# Nanobody mutations at the interface with RQC P-site tRNA stabilizing factor

Target, RQC P-site tRNA stabilizing factor from Acidobacteriota (possibly a single domain): MRLDLFLKATRLIARRTLAQKFCDAGMVSVNNSAAKSSREIKAGDKIEIKKGNRLTKVSVTQVPDKKQVSRQDAVNLYKIISEEVLHEDAPFEINLAAGEHNSEKADF

Starting nanobody (VHH): QVQLVESGGGLVQPRGSLRLSCAASGFTSRFGLMSWYRQAPGKEREMVSTINLGIGITNYSDSVKGRFTISRDNAKNTVYLHMNSLKPEDTAVYYCNAAGEDSDPWGQGTQVTVSS

Computed backbone of the complex, before any changes:
């Protein structure tokens, strides 16, 4: 099953097109490597998701045979390894004057 | 419900600079993404840059890394793409996208043309 379908089927990401955009943005990793939305998912894979202010790490327990899975059954497809709330105390600033390195700082 | 208005495109010489703006109206989810995509004639639309709306983590395609910078102004609900060291291969229609829980609207696009 494709990563984007798995993320939707598990409801880890609400919609398949949103899952695709998260993968494009480098916000999803499989086994410690940024993953394309087309990545084939297997049982035992570890998925990391940066969404909102959370970093969620899960382990795939099984890959469903169906694209549509009930909400109750979806929670059985993975095990939460960890959830980390990313703290916003450090200021984020975007370097507006330079293109010489990527800036990840932004003010809120 | 979310509307996106892009601006700042135009004709520019090689090695020049432009700043694109994407003003969002309506509610944007802090769990979503705002992104710039581009589409050159005869090519598929490709991701250029993305900012995570929750914590401001950014990413860039390899083709623009080190030359383009994405930023946001939360007070104006606006995302910017600062484009430096522009090349003819950067010529495209640039689209803003706001991907959220319920929808992922697109702007109408702004043309960027890099020529000698």
């Amino acid at each position: 099953m494709r990563l984007d379908l798995f993320l939707k089927a598990t409801r880890l990401i609400a919609r398949r097109t949103l899952a695709q955009k998260f993968c494009d943005a480098g916000m999803v990793s499989v086994n410690n490597s940024a993953a394309k939305s087309s990545r084939e998912i297997k049982a035992g894979d570890k998925i990391e998701i940066k969404k909102g202010n959370r970093l969620t790490k899960v382990s795939v327990t099984q890959v469903p045979d169906k694209k549509q899975v009930s909400r109750q059954d979806a929670v059985n497809l993975y095990k939460i390894i960890s959830e980390e709330v990313l703290h916003e105390d450090a200021p984020f600033e975007i370097n507006l004057a330079a293109g010489e390195h990527n800036s990840e700082k932004a003010d809120f | 419900q979310v509307q996106l208005v892009e601006s700042g495109g135009g004709l520019v010489q090689p090695r020049g600079s432009l700043r694109l703006s994407c003003a969002a109206s309506g509610f944007t989810s802090r769990f979503g993404l705002m992104s710039w995509y581009r589409q050159a004639p005869g090519k598929e639309r490709e991701m250029v840059s993305t900012i995570n709306l929750g914590i401001g983590i950014t990413n860039y395609s390899d083709s623009v890394k080190g030359r383009f910078t994405i930023s946001r102004d939360n007070a104006k609900n606006t995302v910017y793409l600062h484009m430096n060291s522009l090349k003819p291969e950067d010529t495209a229609v640039y689209y803003c996208n706001a991907a959220g829980e319920d929808s992922d609207p697109w702007g109408q696009g702004t043309q960027v043309t890099v020529s000698s």

The site centred on a target helix carrying Thr17, Leu18, Lys21, Phe22, Asp24 and Ala25. Around it lay Arg15, Met27, the stretch from Lys50 to Asn53, and Leu86 and Glu88. The nanobody's CDR1 met the helix, CDR2 reached from Ala25 to Glu88, and CDR3 lay against Arg15 and Lys21. Numbering runs sequentially along each chain and follows no antibody scheme.

All structures and effects on binding were computed, and none was measured. Each step mutated the nanobody and was compared with the working design, the best one up to that point.

## CDR1 and CDR2 around target Phe22

The first step changed Leu33 to Arg in CDR1, which was expected to reduce affinity sharply. Leucine had rested against target Lys21 and Phe22, whereas the variant could not be placed reliably on the target. A long, positive side chain was probably a poor substitute on this nonpolar patch, especially beside a lysine. Leu33 stayed.

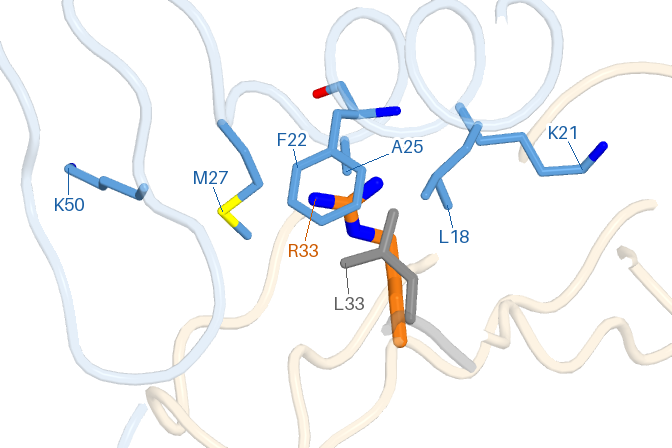
Leu33 to Arg overlaid on the earlier pose near target Lys21 and Phe22, with the old side chain in gray, the new one in orange and target residues in blue. Only one of the repeated predictions is pictured each time, with dashes for its possible hydrogen bonds; the text goes by what most predictions agree on, which may be fewer bonds.

Two CDR2 mutations came together, Asn52 to Leu and Gly54 to Ala, and the result was expected to be a stronger binder. Asn52 had touched only target Met27, while leucine also reached Phe22 and Lys50. Gly54 had grazed target Gly52 and Glu88, and alanine settled against Gly52. The added nonpolar contact plausibly helped, although neither mutation could be credited alone. Both entered the working design.

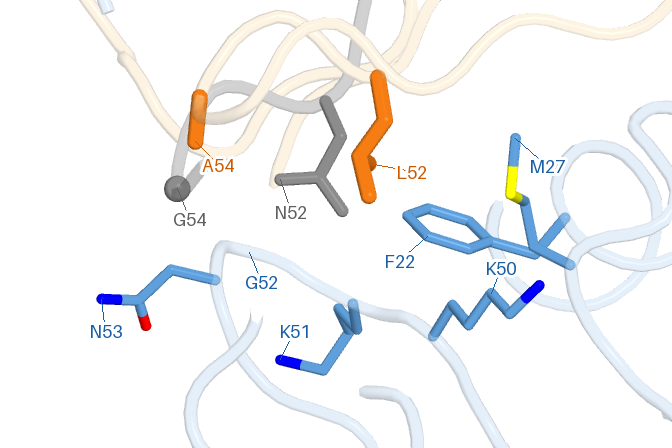
Asn52 to Leu and Gly54 to Ala, with target Phe22, Met27, Lys50 and Gly52.

Asn59 to Tyr in CDR2, paired with Ala99 to Met in CDR3, was expected to reduce affinity greatly. Asn59 had lain against target Ala25 and hydrogen-bonded to its backbone; tyrosine lay on Gly26 and Ala34 instead. Methionine pressed against target Leu18, Lys21 and Phe22, where alanine had made only glancing contact.

The nanobody shifted, and its Arg72 gained a salt bridge to target Asp89. However, Leu33 left target Lys21, Ala54 left target Gly52, and Gly100 lost its backbone hydrogen bond to target Arg15. The extra bulk may have displaced more than it added, and the pair was dropped.

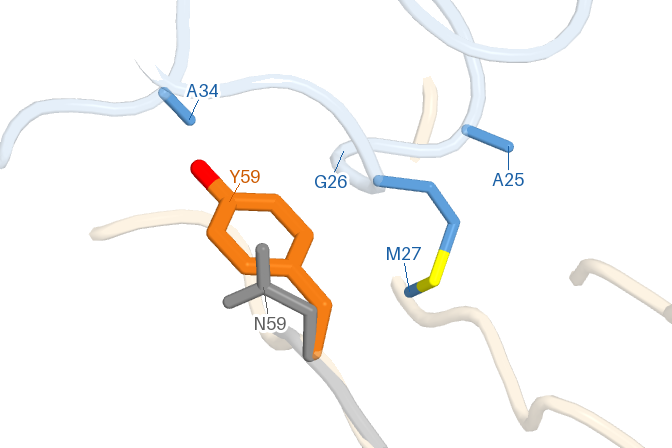
Asn59 to Tyr, with the old binder overlaid on the new pose, beside target Ala25, Gly26 and Ala34.

## CDR3 at the basic patch, and the CDR2 contact with target Met27

With Glu101 mutated to Lys in CDR3, the nanobody was expected to be a weaker binder. The pose moved, but either residue hydrogen-bonded through its backbone to target Arg15, so the contacts did not explain the loss. Putting a positive charge in place of a negative one near target Arg15 and Lys51 was a plausible cause. Glutamate was retained.

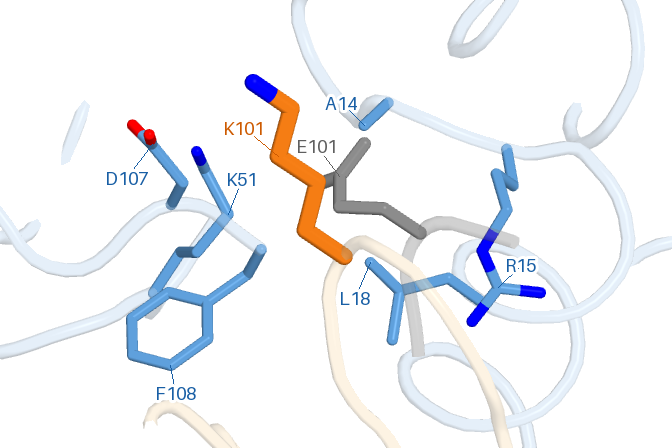
Glu101 to Lys, near target Arg15, Leu18 and Lys51.

Leu52 to Gly was expected to reduce affinity. Leucine had spanned target Phe22, Met27 and Lys50, while glycine scarcely reached Met27. In the altered pose, nanobody Asn59 gained a hydrogen bond to the backbone of target Asp24, but Ile57 came off target Met27. Removing the side chain apparently left this nonpolar surface uncovered, and Leu52 remained.

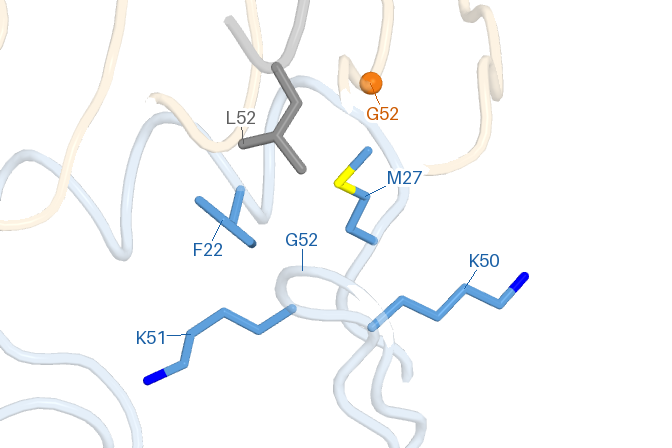
Leu52 to Gly, facing target Phe22, Met27 and Lys50.

The next step, Asp104 to Gln in CDR3, was expected to enhance affinity. Aspartate had formed a salt bridge with target Arg15. Glutamine instead hydrogen-bonded to target Thr17 and Lys21 and lay against Thr17 and Leu18. As the pose adjusted, nanobody Glu101 met target Ala14, and Gly100 lost its backbone bond to target Arg15. The longer, neutral side chain seemed to fit the helix well enough to offset these losses, so Gln104 was carried forward.

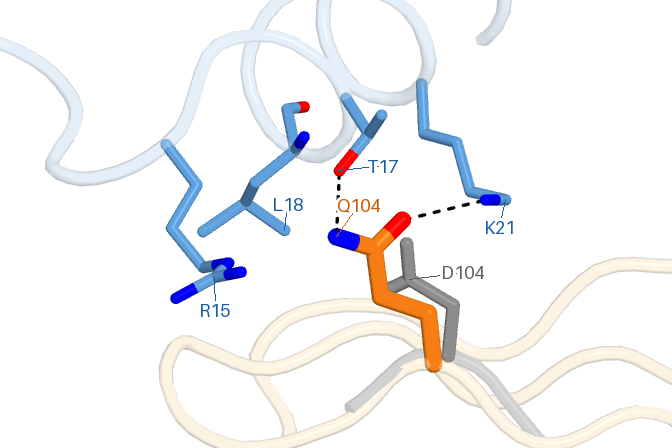
Asp104 to Gln, with target Arg15, Thr17, Leu18 and Lys21.

Changing Leu52 to Phe gave what was expected to be a much weaker binder. In this working design leucine contacted target Met27 and Lys50, and with phenylalanine no dependable pose emerged. Both side chains are hydrophobic, which suggested that the rigid ring was the wrong size or shape. The mutation was discarded.

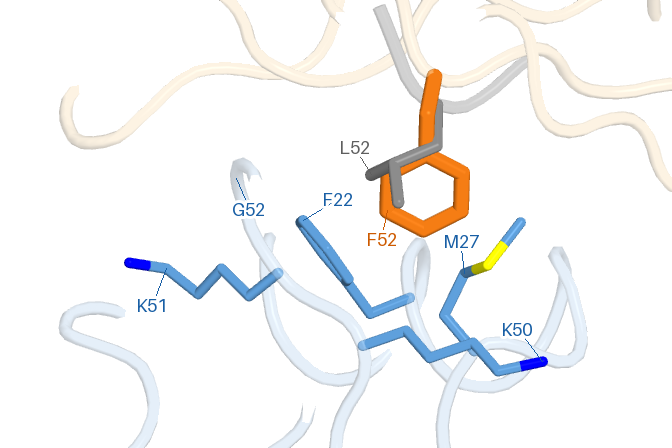
Leu52 to Phe overlaid on the earlier pose, near target Phe22, Met27 and Lys50.

## Nanobody residues along the target helix

Asn97 to Pro, at the base of CDR3, was expected to reduce affinity severely. Asparagine had leaned on target Lys21, but the proline variant had no trustworthy docked position. Proline restricts the backbone and lacks an amide hydrogen, so it may have distorted the strand leading into the loop. Asn97 was kept.

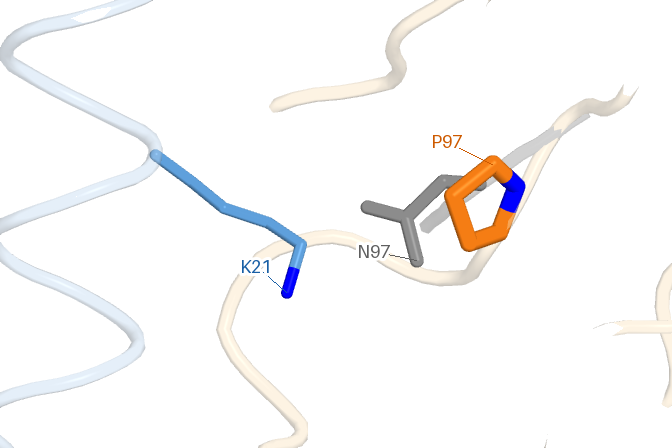
Asn97 to Pro overlaid on the earlier pose, beside target Lys21.

A large drop in affinity was expected when Asn59 was changed to His, this time with no accompanying mutation. The model found no convincing complex to replace the one in which asparagine bonded to the backbone of target Ala25. Histidine can also form hydrogen bonds, but its ring may not have matched the reach and geometry of the small amide. That reading also fitted the earlier tyrosine variant, and Asn59 stayed.

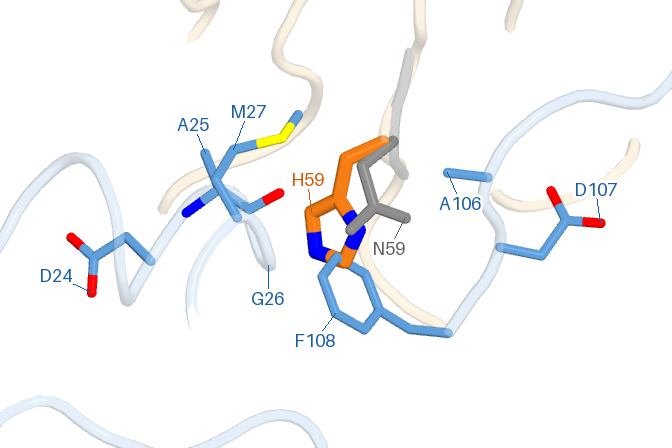
Asn59 to His overlaid on the earlier pose, near target Asp24, Ala25 and Gly26.

Thr50 to Ser in CDR2 was combined with Gln104 to Asp, and together they were expected to enhance affinity. Serine touched target Ala25, as threonine had. The restored aspartate gave up glutamine's packing on target Thr17 and Leu18, kept a hydrogen bond to Thr17, and formed salt bridges with Arg15 and Lys21.

The pose changed as well. Framework Tyr37 came to rest on target Lys21 and Asp24, Gly100 regained its backbone bond to target Arg15, and Glu101 left target Ala14. This step alone could not separate the effect of the smaller side chain from that of the charge. Both mutations joined the working design.

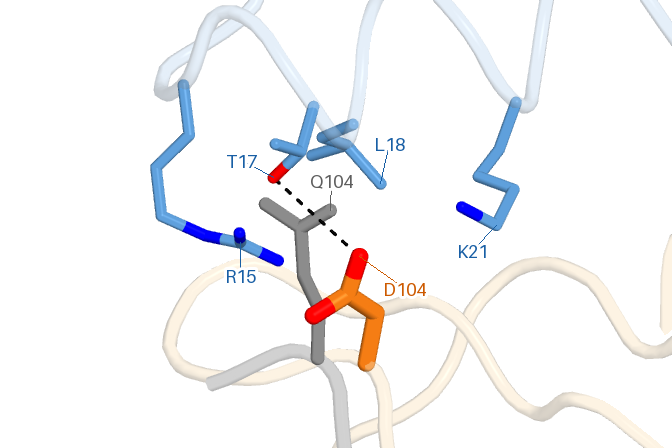
Gln104 to Asp, among target Arg15, Thr17, Leu18 and Lys21.

In CDR1, Gly32 to Leu was expected to make the nanobody a stronger binder. Glycine had had no consistent contact with the target, whereas leucine reached target Phe22 and Lys51. It probably filled unused space against the aromatic ring and the hydrocarbon part of the lysine, with no contacts lost elsewhere. Leu32 was adopted.

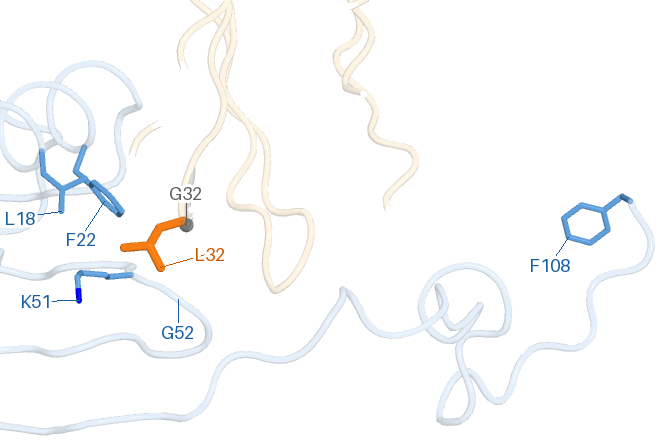
Gly32 to Leu, with target Leu18, Phe22 and Lys51.

Asn97 to Tyr was expected to reduce affinity. Tyrosine still touched target Lys21, but the nanobody moved: Leu33 and Ala99 both lost that lysine, and Ser103 lost its backbone hydrogen bond to target Arg15. The ring may have crowded its neighbours. Taken with the proline result, this suggested that the position suited a compact residue with an ordinary backbone, and asparagine remained.

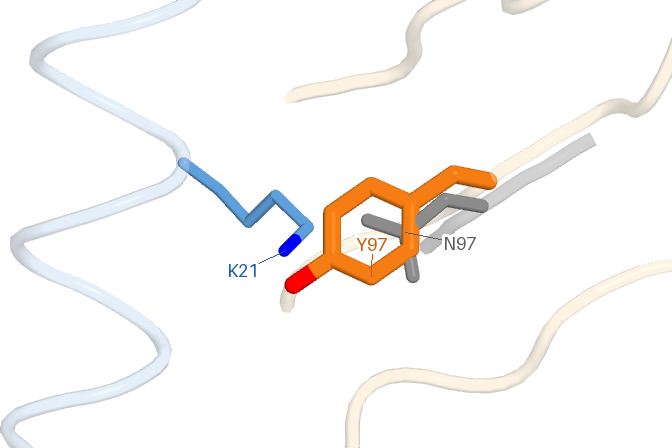
Asn97 to Tyr, next to target Lys21.

Replacing Glu101 with Gly was expected to yield a weaker binder. In this working design, glutamate formed a salt bridge with target Lys51 as well as its backbone bond to Arg15. Glycine only brushed Arg15. In the shifted pose, Gly100 and Ser103 also lost their bonds to that arginine, and Tyr37 left target Lys21. Lysine and glycine both removed the negative charge, pointing to a role for the acid, and glycine may also have loosened the loop. Glu101 was kept.

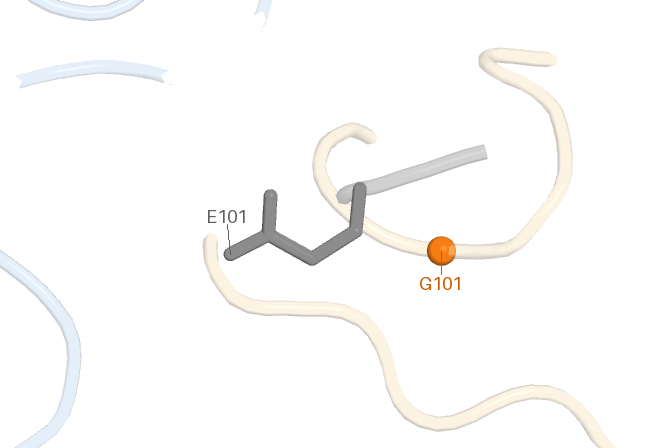
Glu101 to Gly, with the old binder overlaid on the new pose and no target residue close enough to be drawn.

## CDR2 opposite target Ala25

Reverting Ser50 to Thr was expected to reduce affinity substantially. Both residues touched target Ala25, but with threonine the pose shifted and nanobody Asn59 no longer packed against that alanine. The visible change was small for so large an effect, though the extra methyl group may have hindered a close approach. Because this step isolated position 50, it suggested that serine had been important to the earlier paired gain. Ser50 stayed.

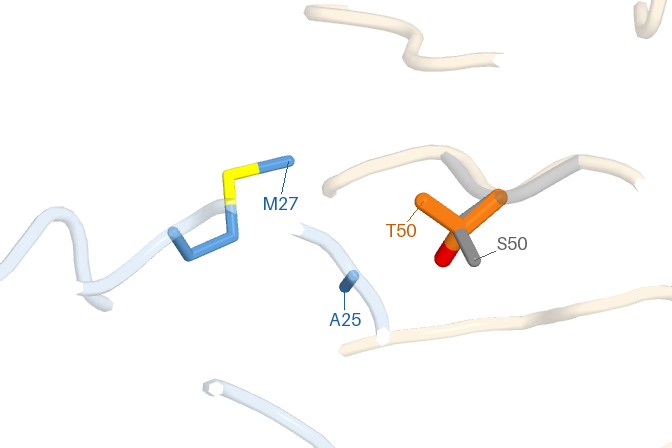
Ser50 to Thr, with the old binder overlaid on the new pose, near target Ala25 and Met27.

The Ser50 to His variant was expected to be a far weaker binder. Histidine reached target Asp24 as well as Ala25, and nanobody Asp104 gained packing against target Lys21. However, framework Tyr37 lost its packing on target Lys21 and Asp24, and framework Met47 came off Asp24. As with threonine, anything larger than serine seemed to disturb neighbouring contacts with the helix. The mutation was rejected.

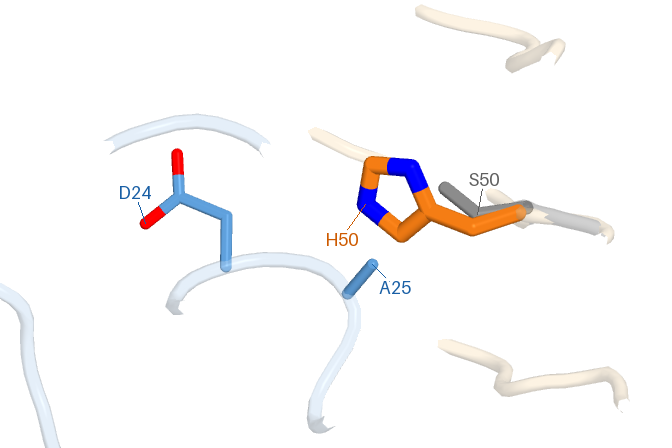
Ser50 to His, opposite target Asp24 and Ala25.

## The CDR2 loop and the tip of CDR3

Leu52 to Phe was tried again, now alongside Leu32, Ser50 and Asp104, and was expected to reduce affinity drastically. Leucine had contacted target Phe22, Met27 and Lys50, while the variant again lacked a reliable pose. The intervening mutations had apparently made no room for a ring, and leucine was retained.

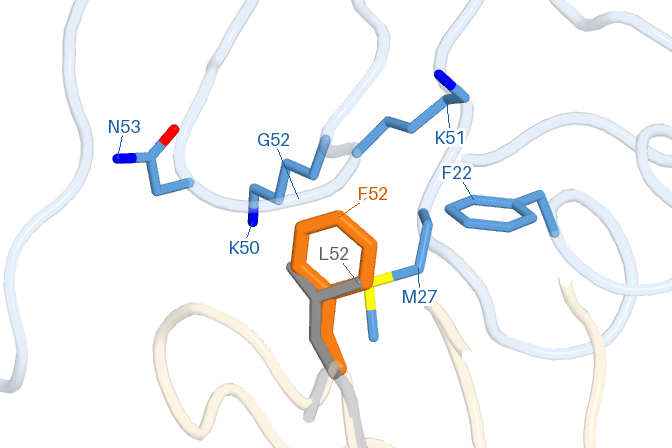
Leu52 to Phe overlaid on the earlier pose, with target Phe22, Met27, Lys50 and Asn53.

Ile55 to Leu in CDR2 and Asp102 to Phe in CDR3 were together expected to reduce affinity. Leucine kept isoleucine's contacts with target Asn53 and Leu86, and phenylalanine, like aspartate, hardly reached target Arg15. The pose shifted, but the contacts offered no explanation, and the effect could not be assigned to either mutation. Neither was kept.

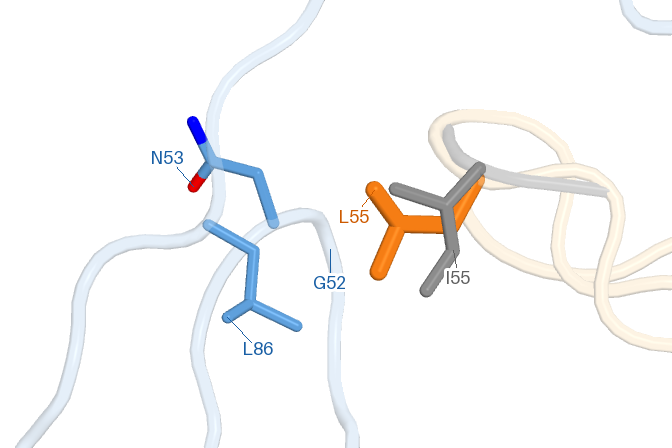
Ile55 to Leu, with the old binder overlaid on the new pose, near target Gly52, Asn53 and Leu86.

Leu52 to Val, made with Gly100 to Ser in CDR3, was expected to produce a much weaker binder. The shorter valine held on to target Met27 but lost Phe22 and Lys50. Serine preserved the backbone hydrogen bond to target Arg15, although the pose moved and nanobody Ala99 left target Lys21. The lost reach at position 52 was a likely contributor, in line with the glycine variant, but it was not tested alone. The working design was unchanged.

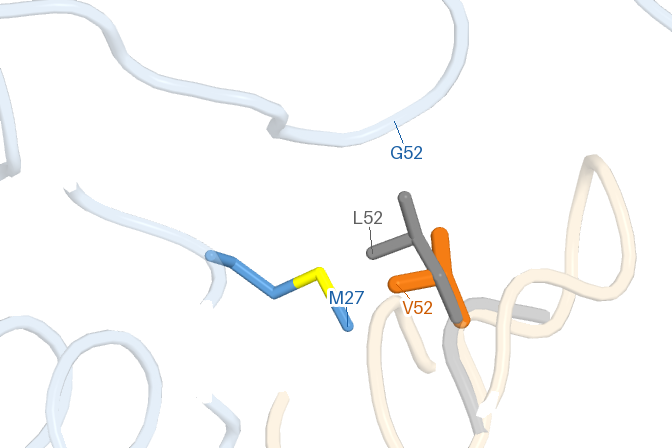
Leu52 to Val, with the old binder overlaid on the new pose, beside target Met27 and Gly52.

Gly100 to Asn was expected to leave affinity about the same. The bond to target Arg15 survived, as it used the backbone, while Ala99 again lost target Lys21 in a shifted pose. Position 100 could evidently accept a small polar side chain, which made valine the likelier cause of the preceding loss. With no gain, Gly100 stayed.

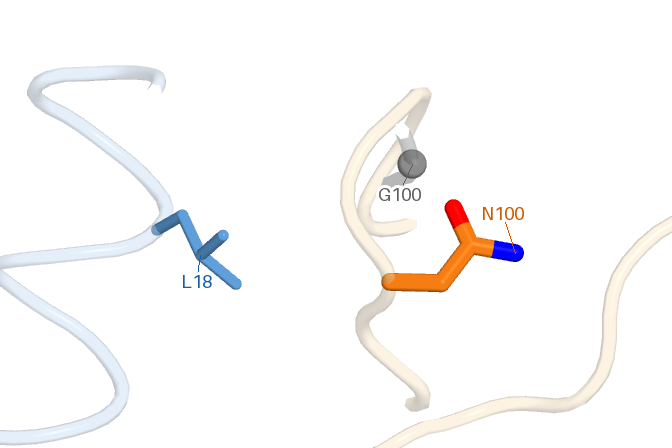
Gly100 to Asn, near target Leu18.

## The resulting interface

The best design overall carried Gly32 to Leu, Thr50 to Ser, Asn52 to Leu and Gly54 to Ala, with position 104 back at its original Asp. It was expected to be a much stronger binder than the starting nanobody, and its interface was modelled with confidence.

Final nanobody: QVQLVESGGGLVQPRGSLRLSCAASGFTSRFLLMSWYRQAPGKEREMVSSILLAIGITNYSDSVKGRFTISRDNAKNTVYLHMNSLKPEDTAVYYCNAAGEDSDPWGQGTQVTVSS

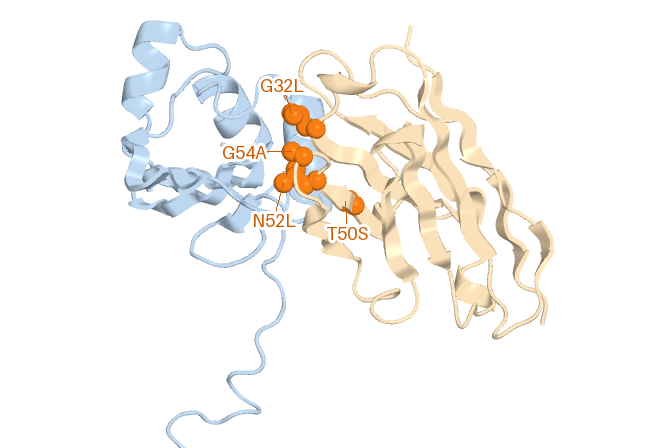
The whole final complex, with the target in pale blue, the nanobody in pale orange and side chains that differ from the start as orange spheres.

The predictions favored medium-sized aliphatic side chains over target Phe22 and Met27, supplied by nanobody Leu32, Leu33 and Leu52. Position 52 was particular about fit: glycine, phenylalanine and the variant containing valine all fared worse. Nanobody Ala54 and Ile55 extended this surface to target Gly52, Asn53 and Leu86, though neither was tested alone.

Against the target helix, compact polar residues were favored: Ser50 at target Ala25, Asn59 bonding to that residue's backbone, and Asn97 at target Lys21. These appeared to leave room for framework Tyr37, Met47 and Trp106 to lie along the helix.

At the basic patch, the predictions favored an acidic Glu101 for target Lys51 and a CDR3 backbone able to hydrogen-bond to target Arg15. Nanobody Asp104 paired with target Arg15 and Lys21, although glutamine had done better while Thr50 was present. The changes to avoid were positive charge at nanobody positions 33 and 101, rings at 50, 52, 59 and 97, and even one extra methyl group at 50.